# Mutating a minibinder against a PepSY domain-containing protein

The target, a PepSY domain-containing protein from Alphaproteobacteria: MKKLFAVTAAVLISAPAFASEGPDAATVEKIEAMLAAMECQMDPADIEVEDDGYELDDVICKGGDQFDITLDKDLNETGRRAE

The starting design, a 93-residue minibinder: SEERKKLLKMLQTAATFRDMLLSKIKKSDYEPDKEFLVSIIEEIRSYAPEELKEGVDKLREIVKTYTNLAEMLFDLSAQLQKVIASAQRALAQ

Predicted structure:
Amino acid sequence: MKKLFAVTAAVLISAPAFASEGPDAATVEKIEAMLAAMECQMDPADIEVEDDGYELDDVICKGGDQFDITLDKDLNETGRRAE
Amino acid sequence: SEERKKLLKMLQTAATFRDMLLSKIKKSDYEPDKEFLVSIIEEIRSYAPEELKEGVDKLREIVKTYTNLAEMLFDLSAQLQKVIASAQRALAQ
């Protein structure tokens, strides 16, 4: 199980997400800080930009609960759905 | 610069590692290989400048002190996010 290089190389190659579909780095940082305050986290690649805000897919919280969370443009939670 | 190249490797390795851990958590795949986890942490540490090594060393401590694998993977991925953020801030300077 010492195949770290294969995993690292795969991430490097897949780094370019479609710019029109991902949030900017400052917004990602704010979302991650908000989630950390709730003892949650997510893969930033699972943040979807919507016309009226953001959809956070597969938010993982301490204790094992998972949610889909919706945010408005000001990053206020407007809904969540348990998985 | 050589320092920037190391920071980029640190960031890339940490981000890849965290993506893997989050994927395992989502799939409830808790088959641990502590040797593997430690080897990735040591690789990240080898790239880290001295002022960032404390945050990386917390990763090692999480692996060494846990008895619950789900909690370990969660705490490890959460600490990796902090390591990634610190590397990103260092690169921005």
């Amino acid at each position: 199980m010492k195949k770290l290089f294969a995993v690292t190389a795969a991430v490097l190659i897949s780094a370019p997400a479609f710019a029109s579909e991902g949030p900017d780095a400052a917004t990602v940082e704010k979302i991650e800080a908000m989630l950390a305050a709730m003892e949650c986290q997510m893969d930033p690649a699972d943040i979807e930009v919507e016309d009226d805000g953001y959809e956070l897919d597969d938010v993982i919280c301490k204790g094992g609960d998972q949610f889909d969370i919706t945010l408005d443009k000001d990053l206020n939670e407007t809904g969540r759905r348990a998985e | 610069s050589e320092e920037r190249k190391k920071l980029l490797k640190m960031l890339q390795t940490a981000a890849t590692f965290r993506d893997m851990l989050l994927s395992k958590i989502k799939k409830s795949d808790y088959e641990p290989d502590k040797e593997f986890l430690v080897s990735i942490i040591e690789e990240i540490r080898s790239y880290a400048p001295e002022e960032l090594k404390e945050g990386v060393d917390k990763l090692r401590e999480i692996v060494k002190t846990y008895t619950n694998l789900a909690e370990m993977l969660f705490d490890l991925s959460a600490q990796l996010q902090k390591v990634i953020a610190s590397a990103q801030r260092a690169l921005a300077q």

The target site combines acidic residues (E32, D43, D46, D58), a loop around Q41, and a patch formed by I60, C61 and K62. The binder meets it with helices 1 and 4. All structures and outcomes here are computed predictions, not laboratory measurements.

Each mutant is made from and compared with the reference, the best design so far. Residues below belong to the binder unless marked as the target's.

## 1. What does Q to R at position 81 do?

Q81, in helix 4, rests against target E32 and hydrogen-bonds to it. The mutant ranks higher and becomes the reference. R81 keeps only the packing, while R18 gains a salt bridge to target E32. Extra positive charge probably suits this acidic spot.

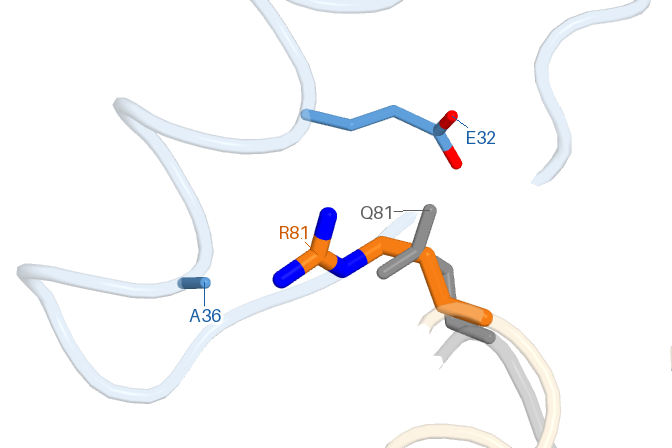
Q (gray) to R (orange) at position 81, with target E32 and A36 in blue. In every panel, a dashed line is a polar contact in that particular model; the text goes by what most predictions agree on, which may be fewer bonds.

## 2. How does S to K at position 28 fare?

S28 lies in a loop with no lasting target contact. The mutation is predicted to be beneficial and is kept. K28 only grazes target Q66; D75 gains a salt bridge to target K62, and R18 loses its hydrogen bond to the target M42 backbone. General attraction to the acidic site may explain the gain.

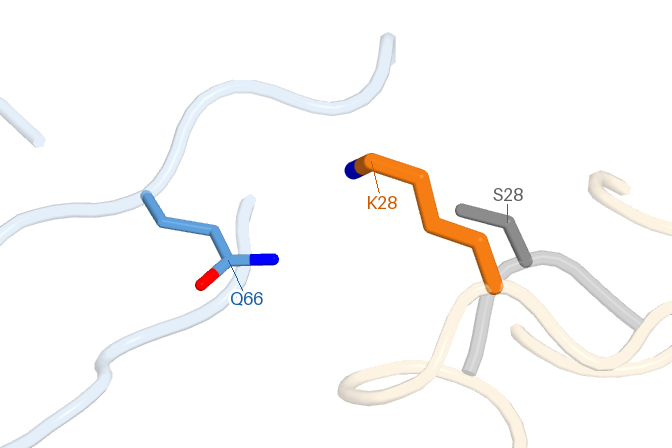
S to K at position 28, with target Q66.

## 3. What follows from D to S at position 19?

D19, in helix 1, holds its negative charge near target D43. This mutant ranks higher and takes over as the reference. S19 hydrogen-bonds to target D43, so relief of repulsion is the likely reason. R18 regains its bond to target M42, while the links from D75 to target K62 and from S77 to target Q41 disappear.

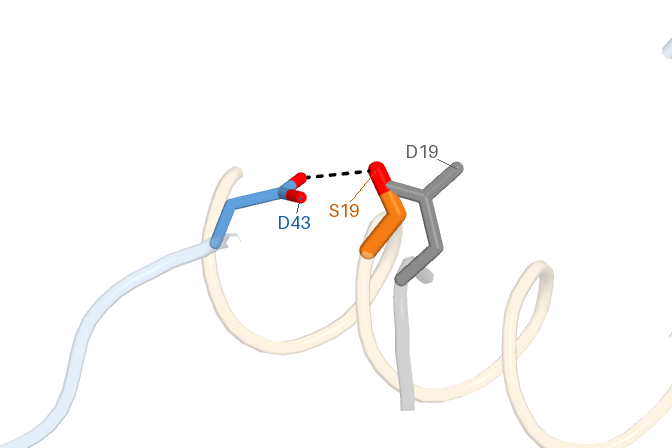
D to S at position 19, with target D43.

## 4. What about I to Y at position 25 with R to N at position 81?

I25, in helix 1, lies against target I60, and R81 against target E32. The pair ranks far lower and is dropped. Y25 contacts target I60 and G64, and N81 hydrogen-bonds to target E32, but R18 loses its salt bridge. The bulkier ring, the lost charge or both could be responsible.

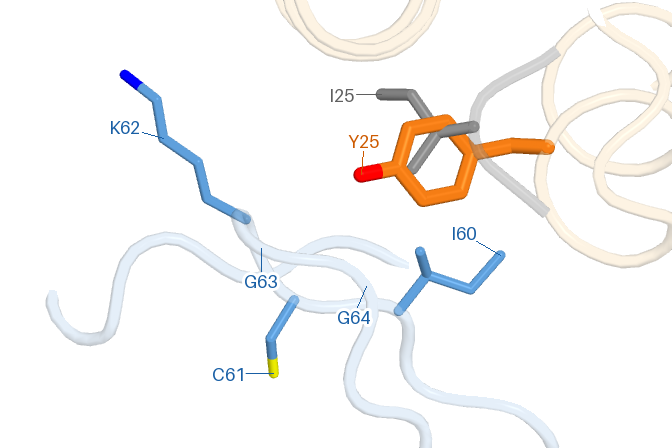
I to Y at position 25, with target residues I60 through G64.

## 5. How do I to K at position 25 and F to E at position 74 combine?

I25 touches target I60, while F74, in helix 4, nestles among target C40, Q41, I60, C61 and K62. The combination is predicted to be strongly deleterious, so the reference stays. No reliable bound arrangement emerges. Burying charges in place of hydrophobic side chains is probably costly, though neither mutation can be singled out.

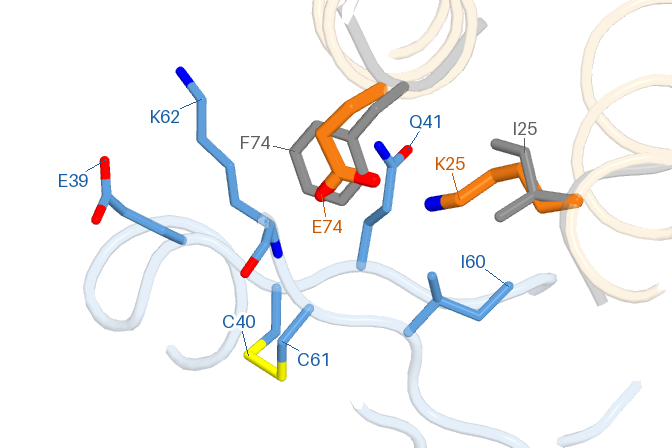
F to E at position 74 and I to K at position 25, laid onto the reference pose, with target E39 through Q41 and I60 through K62.

## 6. Does V to I at position 63 matter?

V63, in helix 3, makes no steady contact with the target. The mutation is predicted to be neutral and is not kept. The isoleucine makes none either, which probably explains the indifference.

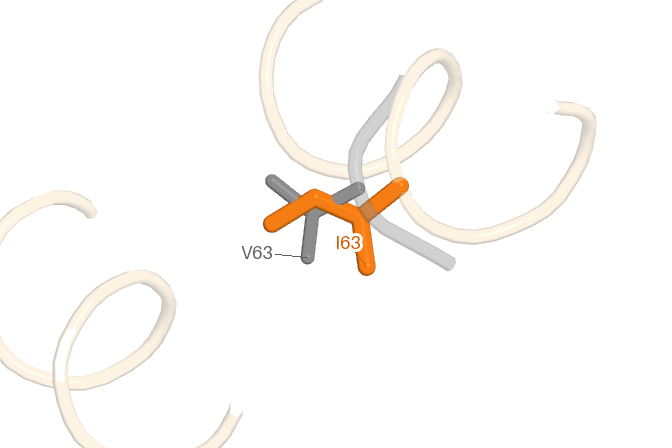
V to I at position 63, with no target residue near enough to draw.

## 7. What comes of S to R at position 19 with Q to R at position 88?

S19 hydrogen-bonds to target D43; Q88, in helix 4, has no regular target partner. The mutant ranks about level with the reference, which stays. R19 forms a salt bridge with target D43, S77 regains its bond to target Q41, and R88 remains unengaged. Avoiding negative charge at position 19 may matter more than adding positive charge.

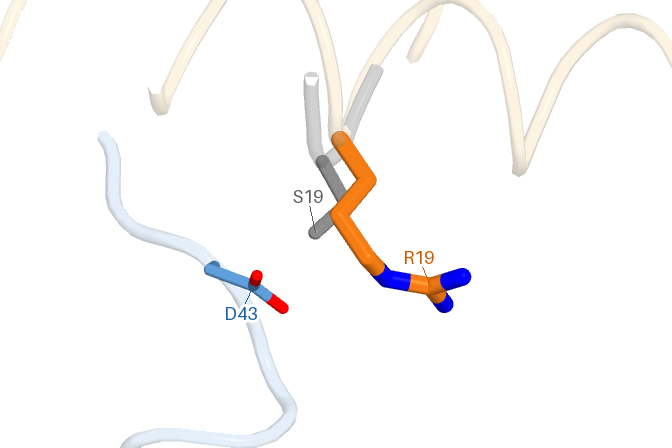
S to R at position 19, with target D43.

## 8. What do K to T at position 26 and F to Q at position 74 do together?

K26, in helix 1, forms salt bridges with target D46 and D58 and leans on target I60. F74 spans the target's Q41 loop and I60 patch. The mutant ranks far lower and is set aside. The binder shifts, T26 has no salt bridges, and Q74 retains only packing with target I60 and a backbone hydrogen bond to target Q41. Losses at either position could contribute.

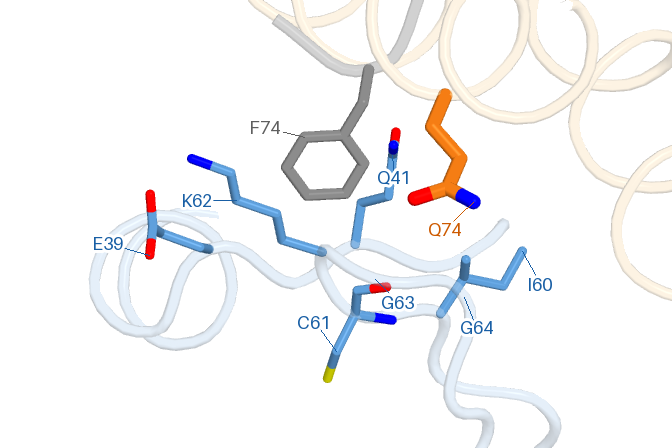
F to Q at position 74, with target E39, Q41 and I60 through G64.

## 9. How does R to H at position 18 compare?

R18, in helix 1, pairs with target E32 and hydrogen-bonds to target Q41 and the target M42 backbone. The mutation is predicted to be deleterious and is dropped. H18 merely brushes target Q41 through P44, and S19 loses its bond to target D43. Shorter and mostly uncharged, histidine apparently cannot sustain this network, and gains such as a salt bridge from R81 to target E32 do not compensate.

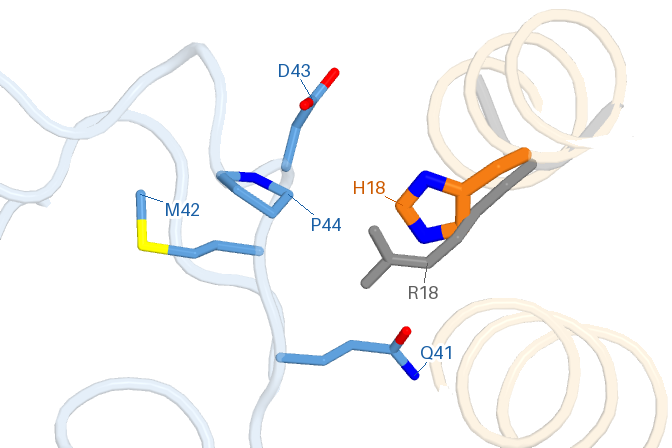
R to H at position 18, with the old binder laid onto the new pose beside target Q41 through P44.

## 10. What happens with F to L at position 74?

F74 lies against target C40, Q41 and I60 through K62. The mutant ranks lower, so phenylalanine stays. L74 keeps the backbone hydrogen bond to target Q41 but loses the packing. Hydrophobicity alone seems insufficient without a broad ring.

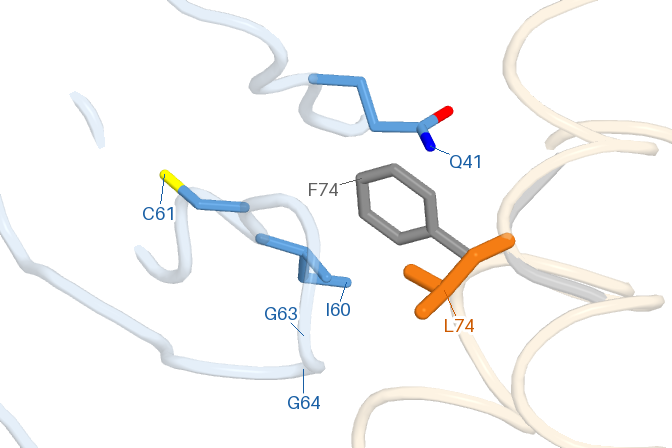
F to L at position 74, with the old binder laid onto the new pose beside target Q41, I60, C61, G63 and G64.

## 11. Where does R to Q at position 18 rank?

R18 links target E32, Q41 and M42. This mutant ranks far lower and is discarded. Q18 only skims target Q41 and P44, although R81 again picks up a salt bridge to target E32. As with histidine, the loss of arginine's reach and charge is the likely cause.

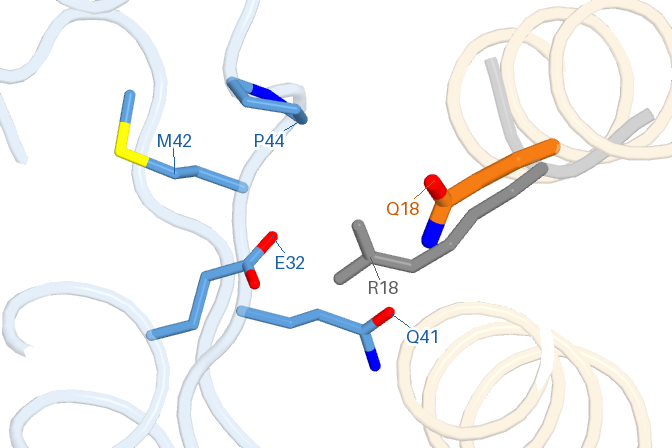
R to Q at position 18, with target E32, Q41, M42 and P44.

## 12. What is the effect of L to N at position 69?

L69, in helix 4, has no persistent target contact. The predicted effect is neutral, and the reference stands. N69 also stays out of the interface, which may be why a polar side chain is tolerated.

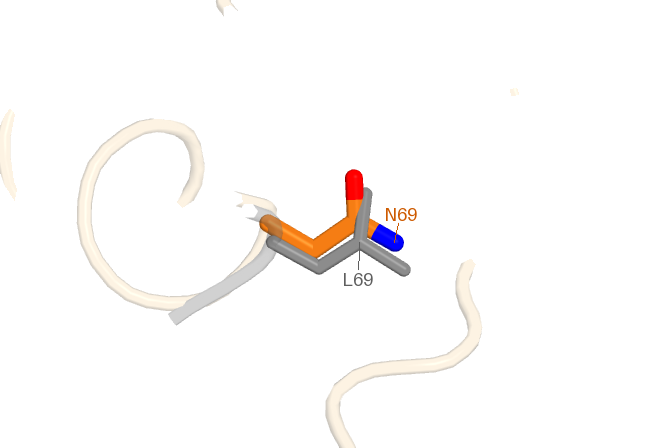
L to N at position 69, with no target residue near enough to draw.

## 13. How does F to Y at position 74 turn out?

F74 sets its ring against the target's Q41 loop and I60 patch. The mutant ranks about the same and is not adopted. Y74 preserves most of the packing and adds hydrogen bonds to the backbone of target E39 and C40. The ring appears to be what counts; the new bonds may only repay the cost of taking the hydroxyl out of water.

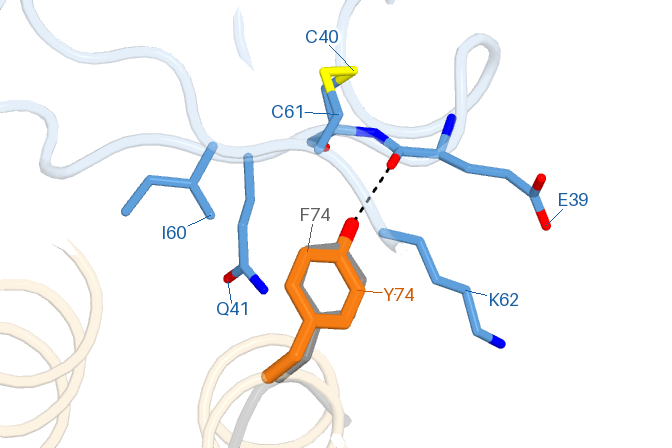
F to Y at position 74, with target E39 through Q41 and I60 through K62.

## 14. Does L to N at position 22 matter?

L22, in helix 1, covers target Q41, M42 and D43. The mutation is predicted to be strongly deleterious and is not kept. N22 touches target I60 instead, and S19 loses its bond to target D43. Despite contacts gained elsewhere, the small polar side chain probably cannot replace leucine's nonpolar fit against the loop.

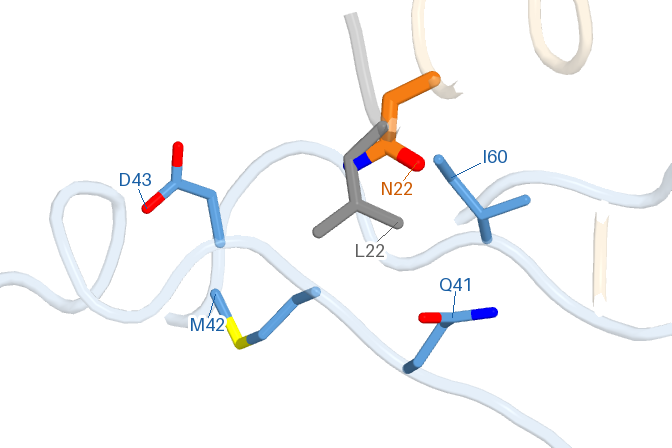
L to N at position 22, with target Q41, M42, D43 and I60.

## 15. What about F to K at position 74 with R to K at position 81?

F74 contacts the target's Q41 loop and I60 patch, and R81 rests on target E32. The mutant ranks far lower, leaving the reference unchanged. Its placement on the target is too uncertain to read contacts. Losing the ring is a plausible cause, given mutant 10, but the two effects are not separated here.

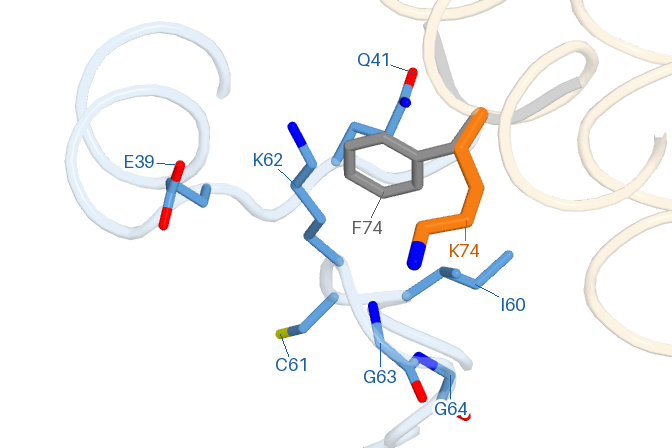
F to K at position 74, laid onto the reference pose, with target E39, Q41 and I60 through G64.

## 16. How do I to L at position 25 and P to V at position 32 combine?

I25 touches target I60, while P32 sits in a loop without steady target contact. The pair is predicted to be beneficial and gives the new reference. L25 still meets target I60, and V32 stays unengaged. K28 gains a hydrogen bond to the target G64 backbone and S77 to target Q41, while R18 loses its bond to target M42. A subtle adjustment of helix and loop may help, but neither mutation can take the credit alone.

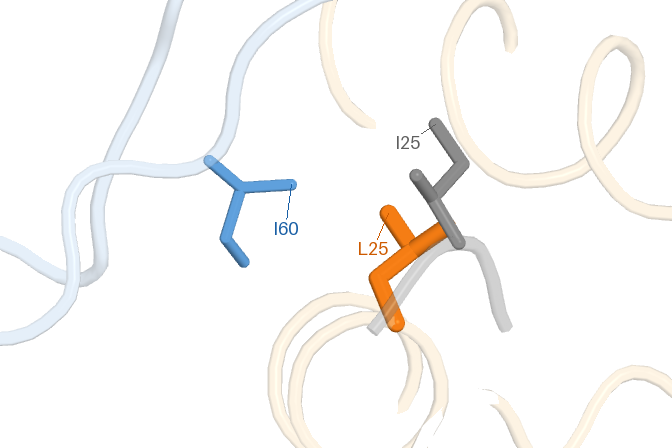
I to L at position 25, with target I60.

## 17. What does R to Y at position 89 do?

R89, in helix 4, pairs with target E29 in the starting design but has no stable partner in the reference. The mutation is predicted to be neutral and is left out. Y89 finds no partner either, suggesting that this position contributes little.

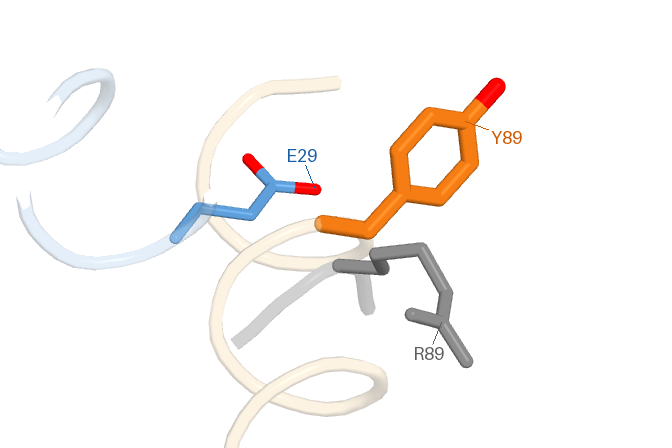
R to Y at position 89, with target E29.

## The best design and what the target wants

Mutant 16 is the best overall: SEERKKLLKMLQTAATFRSMLLSKLKKKDYEVDKEFLVSIIEEIRSYAPEELKEGVDKLREIVKTYTNLAEMLFDLSAQLRKVIASAQRALAQ

It ranks far higher than the start, with a confidently predicted interface. It carries D to S at position 19, I to L at position 25, S to K at position 28, P to V at position 32 and Q to R at position 81.

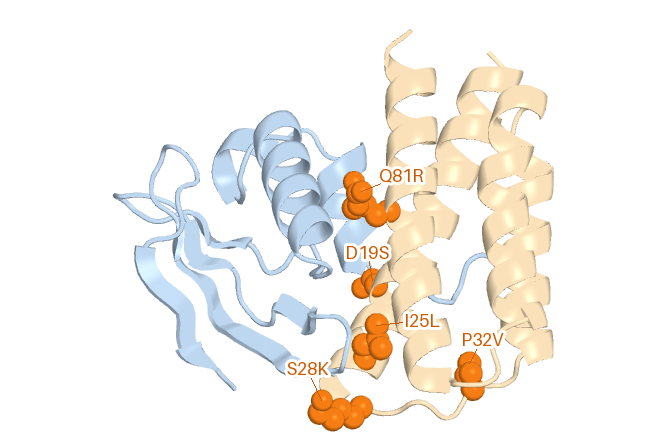
The final complex, with the target pale blue, the binder pale orange and side chains that differ from the start as orange spheres.

The predictions favor an interface built on arginine at position 18, reaching target E32 and Q41; leucine at 22, covering the target's Q41 loop; and an aromatic ring, F or Y, at 74, between that loop and target I60 through K62. They also favor an aliphatic residue at 25 against target I60 and lysine at 26 near target D46 and D58, though that evidence comes only from paired mutations.

Around this core, the predictions prefer side chains suited to an acidic surface: serine at 19, lysine at 28 and arginine at 81. The changes tried at 63, 69 and 89 make little difference. They weigh against an acid facing target D43, a shorter uncharged residue at 18, a small polar one at 22, and any loss of the ring at 74.